User: The target is the divalent-cation tolerance protein CutA from Tsuneonella.

Target sequence: MSLGAPALIWTPVDTAENARNLAISIVGSGLAACANVIGPIESHFVWKGAMQRSEEYGVLIKLDARTLDAAVAMVEELHVYDVPVVIGWRADSAPPATLAFLAYGLD

Starting nanobody, numbered sequentially along the chain: QVQLQESGGGLVQAGGSLRLSCAASGTIPNPVGSGWYRQAPGKEREFVAAIYNTGFTLYADSVKGRFTISRDNAKNTVYLQMNSLKPEDTAVYYCAVGPIGLKPTGKKTYWGQGTQVTVSS

Folding the sequences together gives this model.
Amino acid sequence: MSLGAPALIWTPVDTAENARNLAISIVGSGLAACANVIGPIESHFVWKGAMQRSEEYGVLIKLDARTLDAAVAMVEELHVYDVPVVIGWRADSAPPATLAFLAYGLD
Amino acid sequence: QVQLQESGGGLVQAGGSLRLSCAASGTIPNPVGSGWYRQAPGKEREFVAAIYNTGFTLYADSVKGRFTISRDNAKNTVYLQMNSLKPEDTAVYYCAVGPIGLKPTGKKTYWGQGTQVTVSS
């Protein structure tokens, strides 16, 4: 079996420029195959008992699951926030060409 | 134990060139990239250039077209070729290895001691 399993990472960040730079850096590191910058997004959360709203940009990172834990740690290190939300997960299905793309350079 | 030694700094006239070197010794546990940052007096340390283990390079807008980052894996050395130097490039230049991004963040990043570059009018 030469193909890995697909995985994803989601992390929001404050500006499109910071999102682009995070995407470039994680792909440049070789830990992820590609990343999409998505936004603006509307973020809602509770802080100190009050509802908050902010505008952010999402980075959706696509990778082989073999590097998932390392990539999550690297995204945290590269992130502009002191305490970013970084969530990774393994996907159940992708076609063979996608799996080959995600695994390129890992073998 | 990673140790980084910068060299190649000095005094140069505006329009001149310098080549900085950063020699790494020891084993880098998770080497994802190498790069250069700089800090002028009274200013924050700022990103200059990076080269990642994939070969991809990234430059600050202020240096694009004038500076070139490269590496020699056999010598475990990263270079910064600085052409068309301006007085605004005057700073201490620091080599970094590990997580490299637009901000000088990351607890796992190793830093050199710095080398002074001074560009006179």
């Amino acid at each position: 079996m030469s193909l890995g399993a697909p995985a994803l990472i989601w992390t929001p960040v404050d500006t499109a420029e910071n999102a682009r730079n995070l995407a470039i850096s994680i792909v440049g590191s070789g830990l992820a195959a590609c990343a999409n910058v998505i936004g603006p997004i509307e973020s809602h959360f509770v802080w100190k008992g009050a509802m908050q709203r902010s505008e952010e940009y999402g980075v959706l990172i696509k990778l082989d699951a073999r590097t998932l834990d390392a990539a999550v740690a690297m995204v945290e290190e590269l992130h502009v926030y002191d305490v970013p939300v970084v969530i990774g997960w393994r996907a159940d299905s992708a076609p063979p060409a996608t799996l080959a793309f995600l695994a390129y350079g890992l073998d | 134990q990673v140790q980084l030694q910068e060299s190649g700094g000095g005094l140069v006239q505006a329009g001149g060139s310098l080549r900085l070197s950063c020699a790494a010794s020891g084993t880098i546990p998770n080497p994802v990239g190498s790069g250069w940052y700089r800090q002028a007096p009274g200013k924050e340390r700022e990103f200059v250039a990076a080269i990642y283990n994939t070969g991809f390079t990234l430059y600050a807008d202020s240096v694009k077209g004038r500076f070139t980052i490269s590496r020699d894996n056999a010598k475990n050395t990263v270079y910064l070729q600085m052409n068309s130097l301006k007085p605004e490039d005057t700073a201490v230049y620091y080599c970094a290895v590990g997580p490299i991004g637009l901000k000088p963040t990351g607890k796992k990043t190793y830093w050199g001691q710095g080398t002074q570059v001074t560009v006179s009018s």

Reply: Every structure here is computed, and each effect comes from a prediction of the interface, not from a measurement.

User: What do Thr54→Ser and Leu58→Glu do to the nanobody?

Reply: Together they are predicted to weaken binding, so the starting design remains the baseline. In CDR2, Thr54 rests against target Gly28 and Ser29 and hydrogen-bonds to the Gly28 backbone, while Leu58 meets target Ile24. The variant cannot be placed reliably. Losing threonine's methyl or putting a charge beside Ile24 could each be responsible.

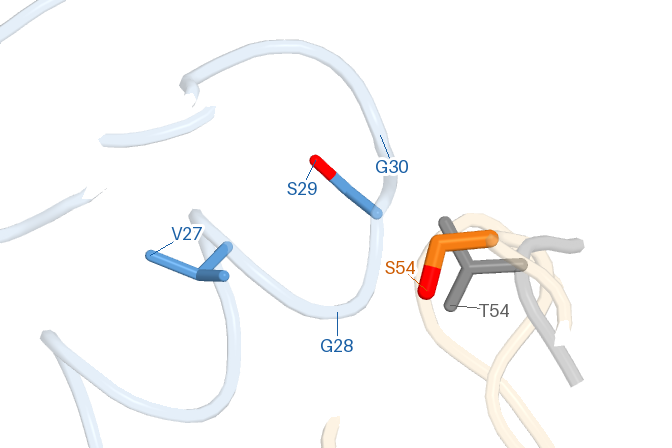
Thr54→Ser near target Gly28 and Ser29, with the old side chain gray, the new one orange and target residues blue. Dashes in these pictures mark polar contacts in a single prediction; the text counts only contacts that most of the models share.

User: What about Leu58→Lys with Thr105→Val?

Reply: The calculation disfavors this pair. Lysine puts a charge where leucine meets the target's nonpolar Ile24, and valine removes a hydroxyl from CDR3 at a position with no consistent target contact. The variant's placement is uncertain, and the two effects cannot be separated.

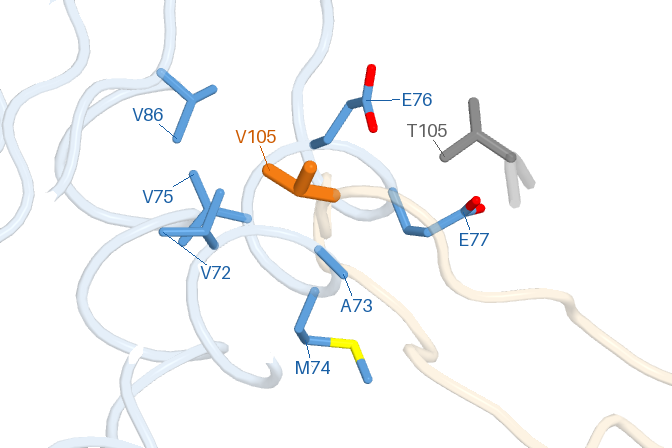
Thr105→Val laid onto the baseline pose, near target Met74, Glu76 and Glu77.

User: And Tyr52→Glu?

Reply: It is predicted to diminish binding. The CDR2 tyrosine lies against target Gly28, where the lack of a side chain exposes the helix backbone. A flat ring probably covers that surface better than a carboxylate, which prefers water, though no dependable pose emerges to show it.

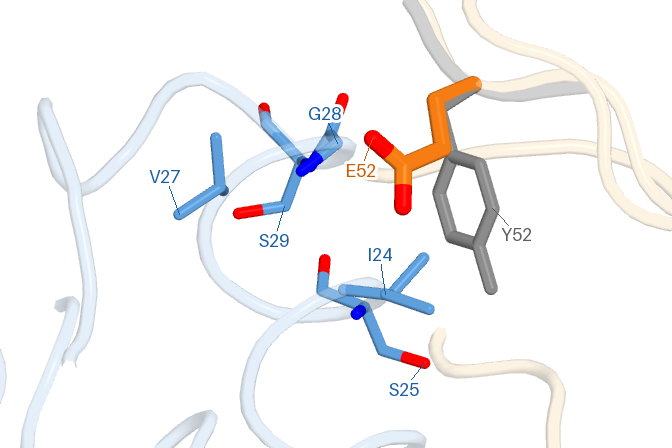
Tyr52→Glu laid onto the baseline pose, near target Gly28 and Ser29.

User: How does Gly101→Ile fare?

Reply: This mutation is predicted to be damaging. Gly101 in CDR3 only grazes target Ser25, and the variant has no clear docking position. A branched side chain may crowd the site or restrict a bend that glycine allows.

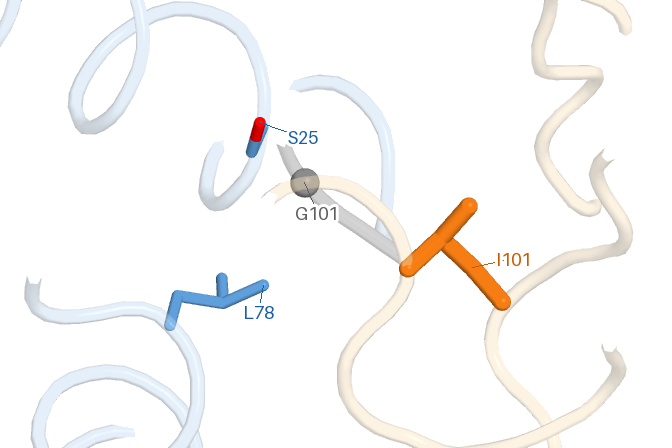
Gly101→Ile laid onto the baseline pose, near target Ser25 and Leu78.

User: What happens with Thr54→Asp and Ile100→Tyr?

Reply: Binding is predicted to weaken. Aspartate brings a charge to Thr54's place beside target Gly28 and Ser29, and tyrosine enlarges a CDR3 residue that just brushes target Ser25. The modelled complex is too uncertain to implicate either one.

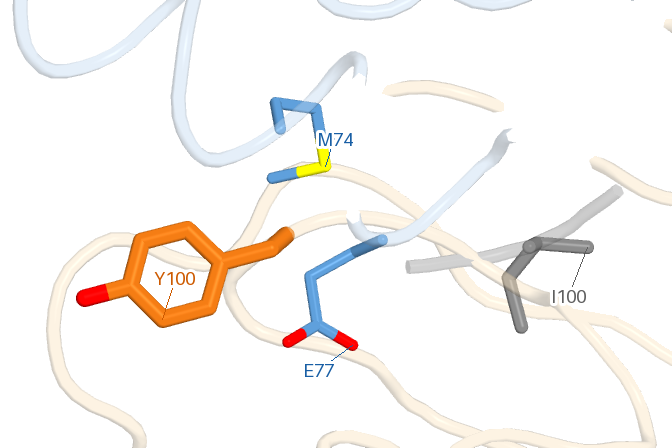
Ile100→Tyr laid onto the baseline pose, near target Met74 and Glu77.

User: And Tyr52→Ser?

Reply: Serine is disfavored by the calculation, which finds no settled pose. It keeps a hydroxyl but gives up the ring, suggesting that tyrosine's broad surface is what matters against target Gly28.

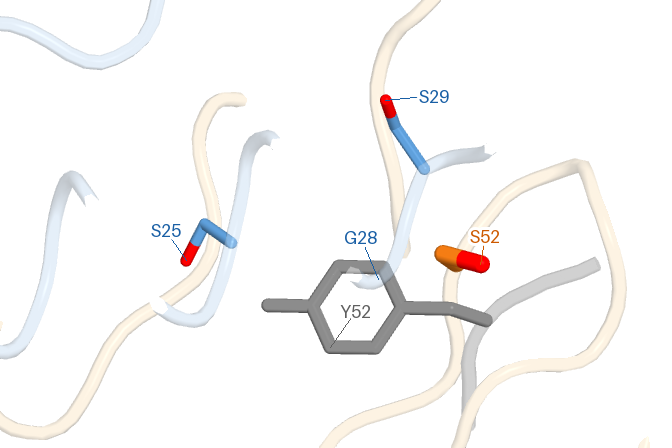
Tyr52→Ser near target Ser25, Gly28 and Ser29.

User: What about Val32→Ser with Tyr52→Lys?

Reply: The combination is predicted to diminish binding. Val32 in CDR1 touches target Ser29 and Met74, and serine offers them less nonpolar surface, while lysine replaces the ring over target Gly28 with a flexible, charged chain. Either could account for the unreliable placement that results.

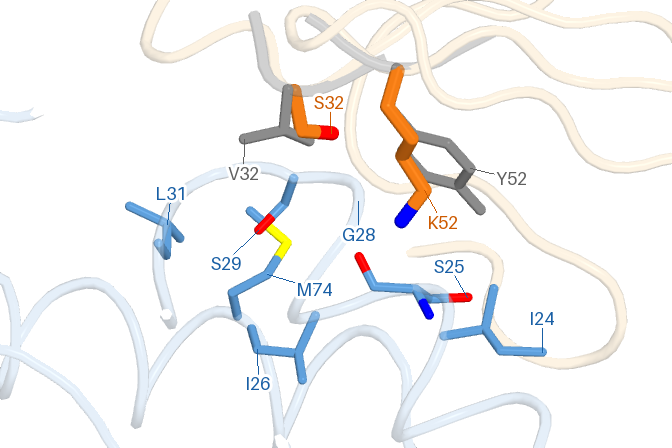
Tyr52→Lys and Val32→Ser laid onto the baseline pose, near target Gly28, Ser29 and Met74.

User: What does Asn53→Leu do?

Reply: It is predicted to strengthen binding, and this variant becomes the baseline. Asn53 in CDR2 sits against target Ser29 and hydrogen-bonds to its backbone, whereas leucine makes no consistent contact with the target. Those contacts do not explain the gain. Releasing the hydrogen bond may let the nanobody settle differently.

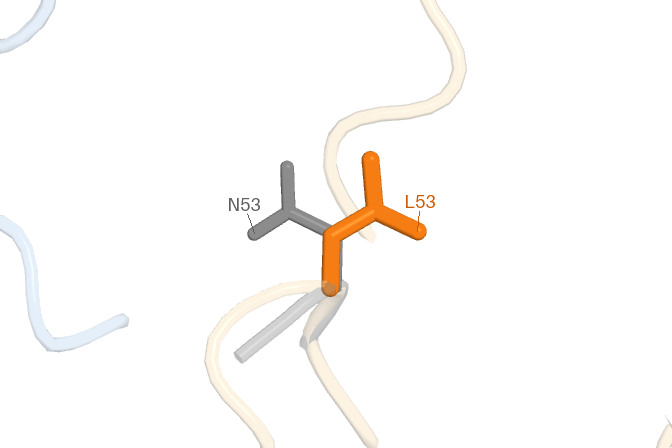
Asn53→Leu with the earlier binder laid onto the new pose, and no target residue close enough to draw.

User: And Val32→Ile with Thr105→Asn?

Reply: This pair is predicted to boost binding greatly, and both mutations join Leu53 in the baseline. Val32 now touches only target Met74, while the larger isoleucine also reaches target Leu31, plausibly filling out a hydrophobic patch. Asn105 keeps a hydrogen bond to the target's Leu78 backbone that Thr105 already makes in the Leu53 design.

Elsewhere, nanobody Thr54 gains contact with target Leu31, nanobody Phe56 meets target Gly105, and nanobody Lys107 forms a backbone-to-backbone hydrogen bond with target Glu77. The fit seems to improve broadly, but neither mutation can be credited alone.

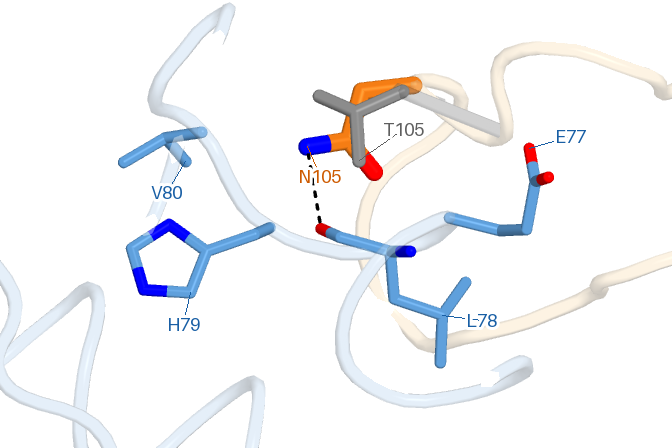
Thr105→Asn near target Glu77, Leu78, His79 and Val80.

User: How do Phe56→Gln and Ile100→Val fare?

Reply: They are strongly disfavored by the calculation. Phe56 in CDR2 covers target Ser29, Gly30 and Gly105, while Ile100 only skims target Met74 and Leu78. Losing the ring over those small residues is the likelier cause, but the mutations come together and leave no trustworthy pose.

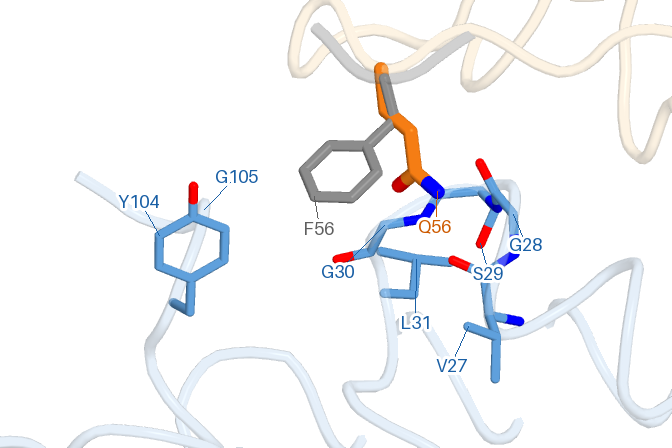
Phe56→Gln laid onto the baseline pose, near target Ser29, Gly30 and Gly105.

User: What about Leu102→Gln?

Reply: It is predicted to weaken binding sharply. Leu102 in CDR3 nestles against Asn21 and Ile24 on a target helix, and its backbone hydrogen-bonds to target Ser25. Glutamine is similar in size but polar, so it probably suits Ile24 poorly, and the docking becomes uncertain.

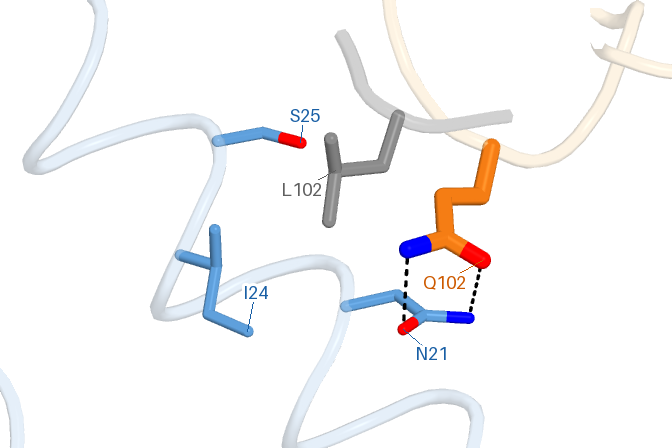
Leu102→Gln near target Asn21, Ile24 and Ser25.

User: And Gly106→Ser?

Reply: This is predicted to be very damaging. Gly106 has only slight contact with target Glu77 and Leu78, yet the serine variant cannot be positioned reliably. Glycine may permit a CDR3 backbone shape that lines up its neighbors, Asn105 and Lys107, for hydrogen bonding.

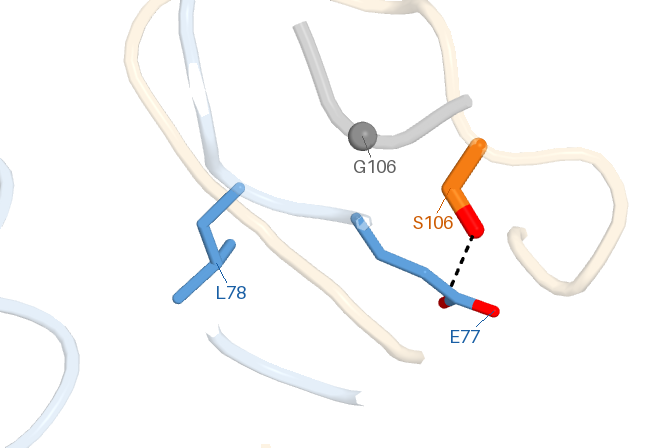
Gly106→Ser near target Glu77 and Leu78.

User: What happens with Lys103→Tyr?

Reply: Predicted binding diminishes greatly. Lys103 in CDR3 hydrogen-bonds to target Asn18 and lies along target Asn21 and Val80. In the variant the nanobody adopts a different pose, with tyrosine against target Glu17 and Arg20, hydrogen-bonding to Arg20 and, through its own backbone, to target Asn21. These new contacts apparently do not make up for the arrangement that the slender lysine supports.

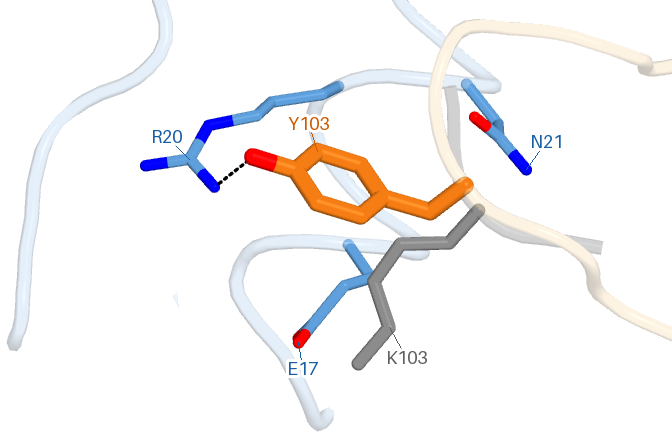
Lys103→Tyr with the earlier binder laid onto the new pose, near target Glu17, Arg20 and Asn21.

User: How about Leu102→Ile?

Reply: The calculation strongly disfavors it. Isoleucine still touches target Asn21 and Ile24, but the backbone hydrogen bond to target Ser25 disappears. Nanobody Lys107 also loses its hydrogen bonds to the backbone of target Glu77 and His79, and Thr54 loses target Leu31, although Leu58 gains target Ile24. Branching next to the backbone may shift the loop. Taken with the glutamine result, this suggests that both leucine's shape and its nonpolar character matter.

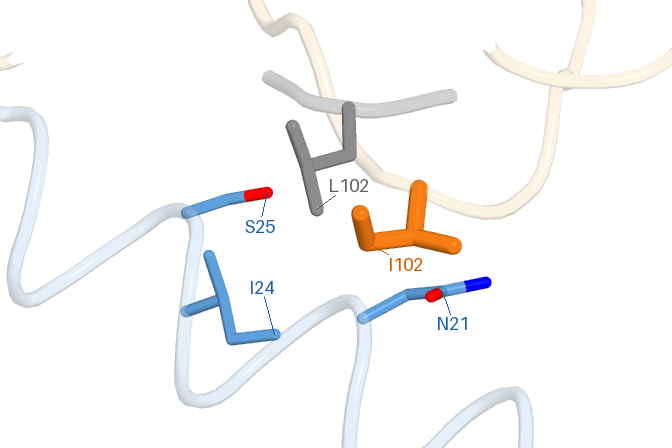
Leu102→Ile near target Asn21, Ile24 and Ser25.

User: And Thr54→Ser with Ile100→Phe?

Reply: Together they are predicted to weaken binding substantially, and no clear pose remains. In this baseline Thr54 hydrogen-bonds to the target's Ser29 backbone and touches target Gly30 and Leu31. Serine keeps the hydroxyl but lacks a methyl to offer Leu31, while phenylalanine may be too bulky where Ile100 grazes target Met74 and Leu78. Neither explanation is tested separately.

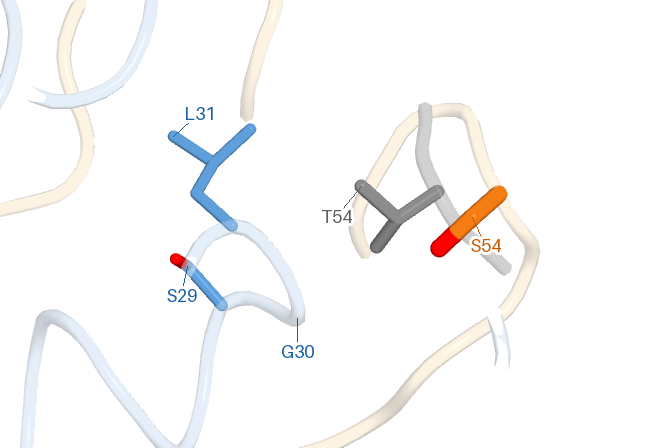
Thr54→Ser laid onto the baseline pose, near target Ser29, Gly30 and Leu31.

User: What does Asn105→Asp do?

Reply: It is predicted to be highly damaging, with the nanobody's placement left in doubt. Asn105 hydrogen-bonds to the target's Leu78 backbone, probably by donating to its carbonyl. Both asparagine and threonine can donate, whereas a charged aspartate side chain cannot, and it may also be repelled by the nearby target Glu77.

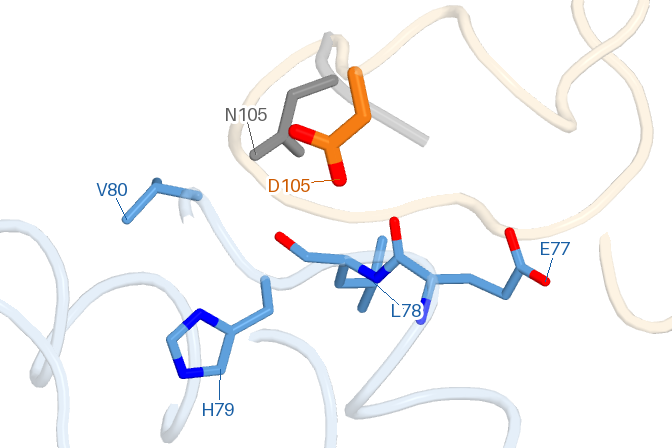
Asn105→Asp laid onto the baseline pose, near target Glu77, Leu78 and His79.

User: And Tyr52→Thr?

Reply: Threonine is predicted to diminish binding severely. Tyr52 now spans target Gly28, Ser29 and Met74, a reach that threonine is probably too short to match, and the variant finds no reliable position. As with the earlier replacements here, the missing ring is a plausible cause.

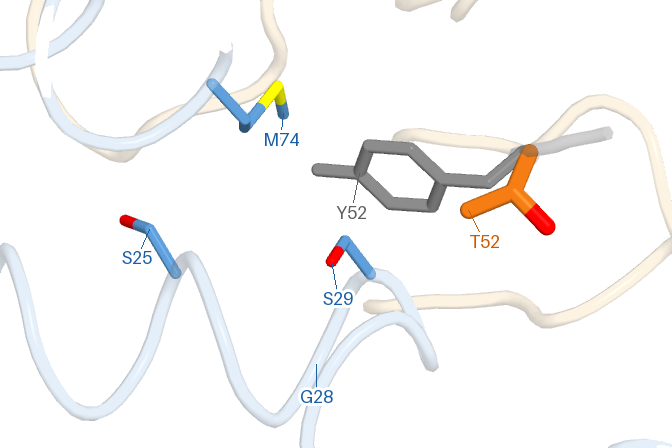
Tyr52→Thr laid onto the baseline pose, near target Gly28, Ser29 and Met74.

User: What about Leu58→Ile?

Reply: It is heavily disfavored by the calculation. Both side chains touch target Gly28, and the only contact lost is between nanobody Thr54 and target Leu31. The different branching may nudge CDR2, but the contacts do not explain so large an effect.

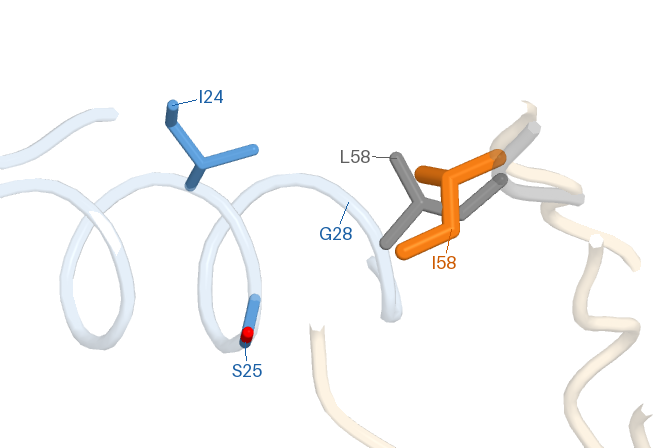
Leu58→Ile near target Ile24, Ser25 and Gly28.

User: How do Thr57→Val and Pro99→Lys fare?

Reply: Binding is predicted to weaken greatly. Thr57 in CDR2 just brushes target Gly28, and Pro99 in CDR3 rests against target Glu77. Lysine could in principle pair with that glutamate, but no dependable pose appears. Losing proline's rigidity or threonine's hydroxyl could each be the cause.

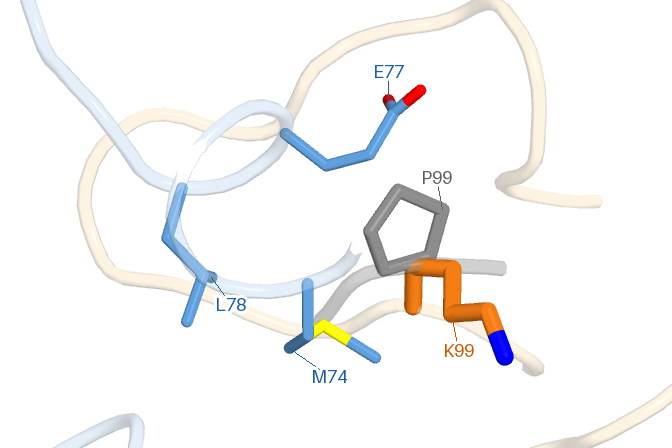
Pro99→Lys laid onto the baseline pose, near target Met74, Glu77 and Leu78.

User: Which design comes out best overall?

Reply: The one carrying Val32→Ile, Asn53→Leu and Thr105→Asn. It is predicted to bind far more strongly than the starting nanobody, and its interface is modelled with confidence.

Final sequence: QVQLQESGGGLVQAGGSLRLSCAASGTIPNPIGSGWYRQAPGKEREFVAAIYLTGFTLYADSVKGRFTISRDNAKNTVYLQMNSLKPEDTAVYYCAVGPIGLKPNGKKTYWGQGTQVTVSS

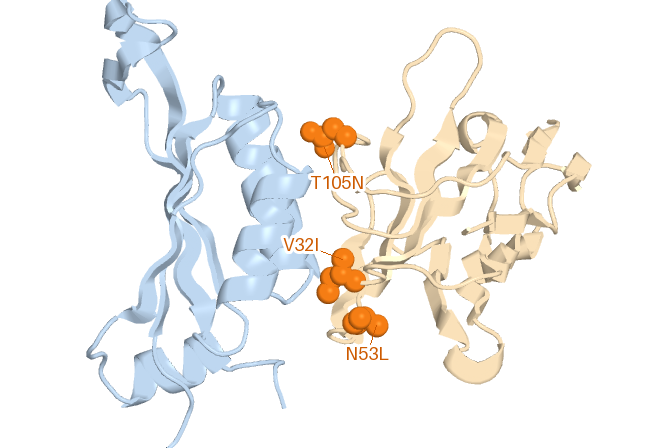
The final complex, with the target pale blue, the nanobody pale orange and the side chains that differ from the start as orange spheres.

User: What does this target want from a binder?

Reply: Around target Gly28, Ser29, Gly30, Leu31 and Met74, the predictions favor close coverage by nonpolar and aromatic side chains. The nanobody supplies Ile32, the rings of Tyr52 and Phe56, and Leu58, while Thr54 adds a hydrogen bond to the target backbone. Tyr52 and Leu58 are supported by single mutations, the others only by paired ones. Leucine is preferred to asparagine at nanobody position 53, despite making no lasting contact.

In CDR3, the predictions favor Leu102 against target Asn21 and Ile24, Lys103 reaching target Asn18, and a neutral hydrogen-bond donor at position 105 for the target's Leu78 backbone. The best model also has nanobody Lys107 bonding to the backbone of target Glu76, Glu77, His79 and Tyr81, Lys108 forming a salt bridge with that Glu77, and Pro99 resting against it, though none of these three is tested alone.

The calculations argue against giving up the ring at nanobody position 52, placing a negative charge at 105, putting glutamine at 102 or tyrosine at 103, and adding side chains to Gly101 or Gly106. Even swapping leucine for isoleucine at 58 or 102 is strongly disfavored, so exact shape appears to matter alongside chemistry.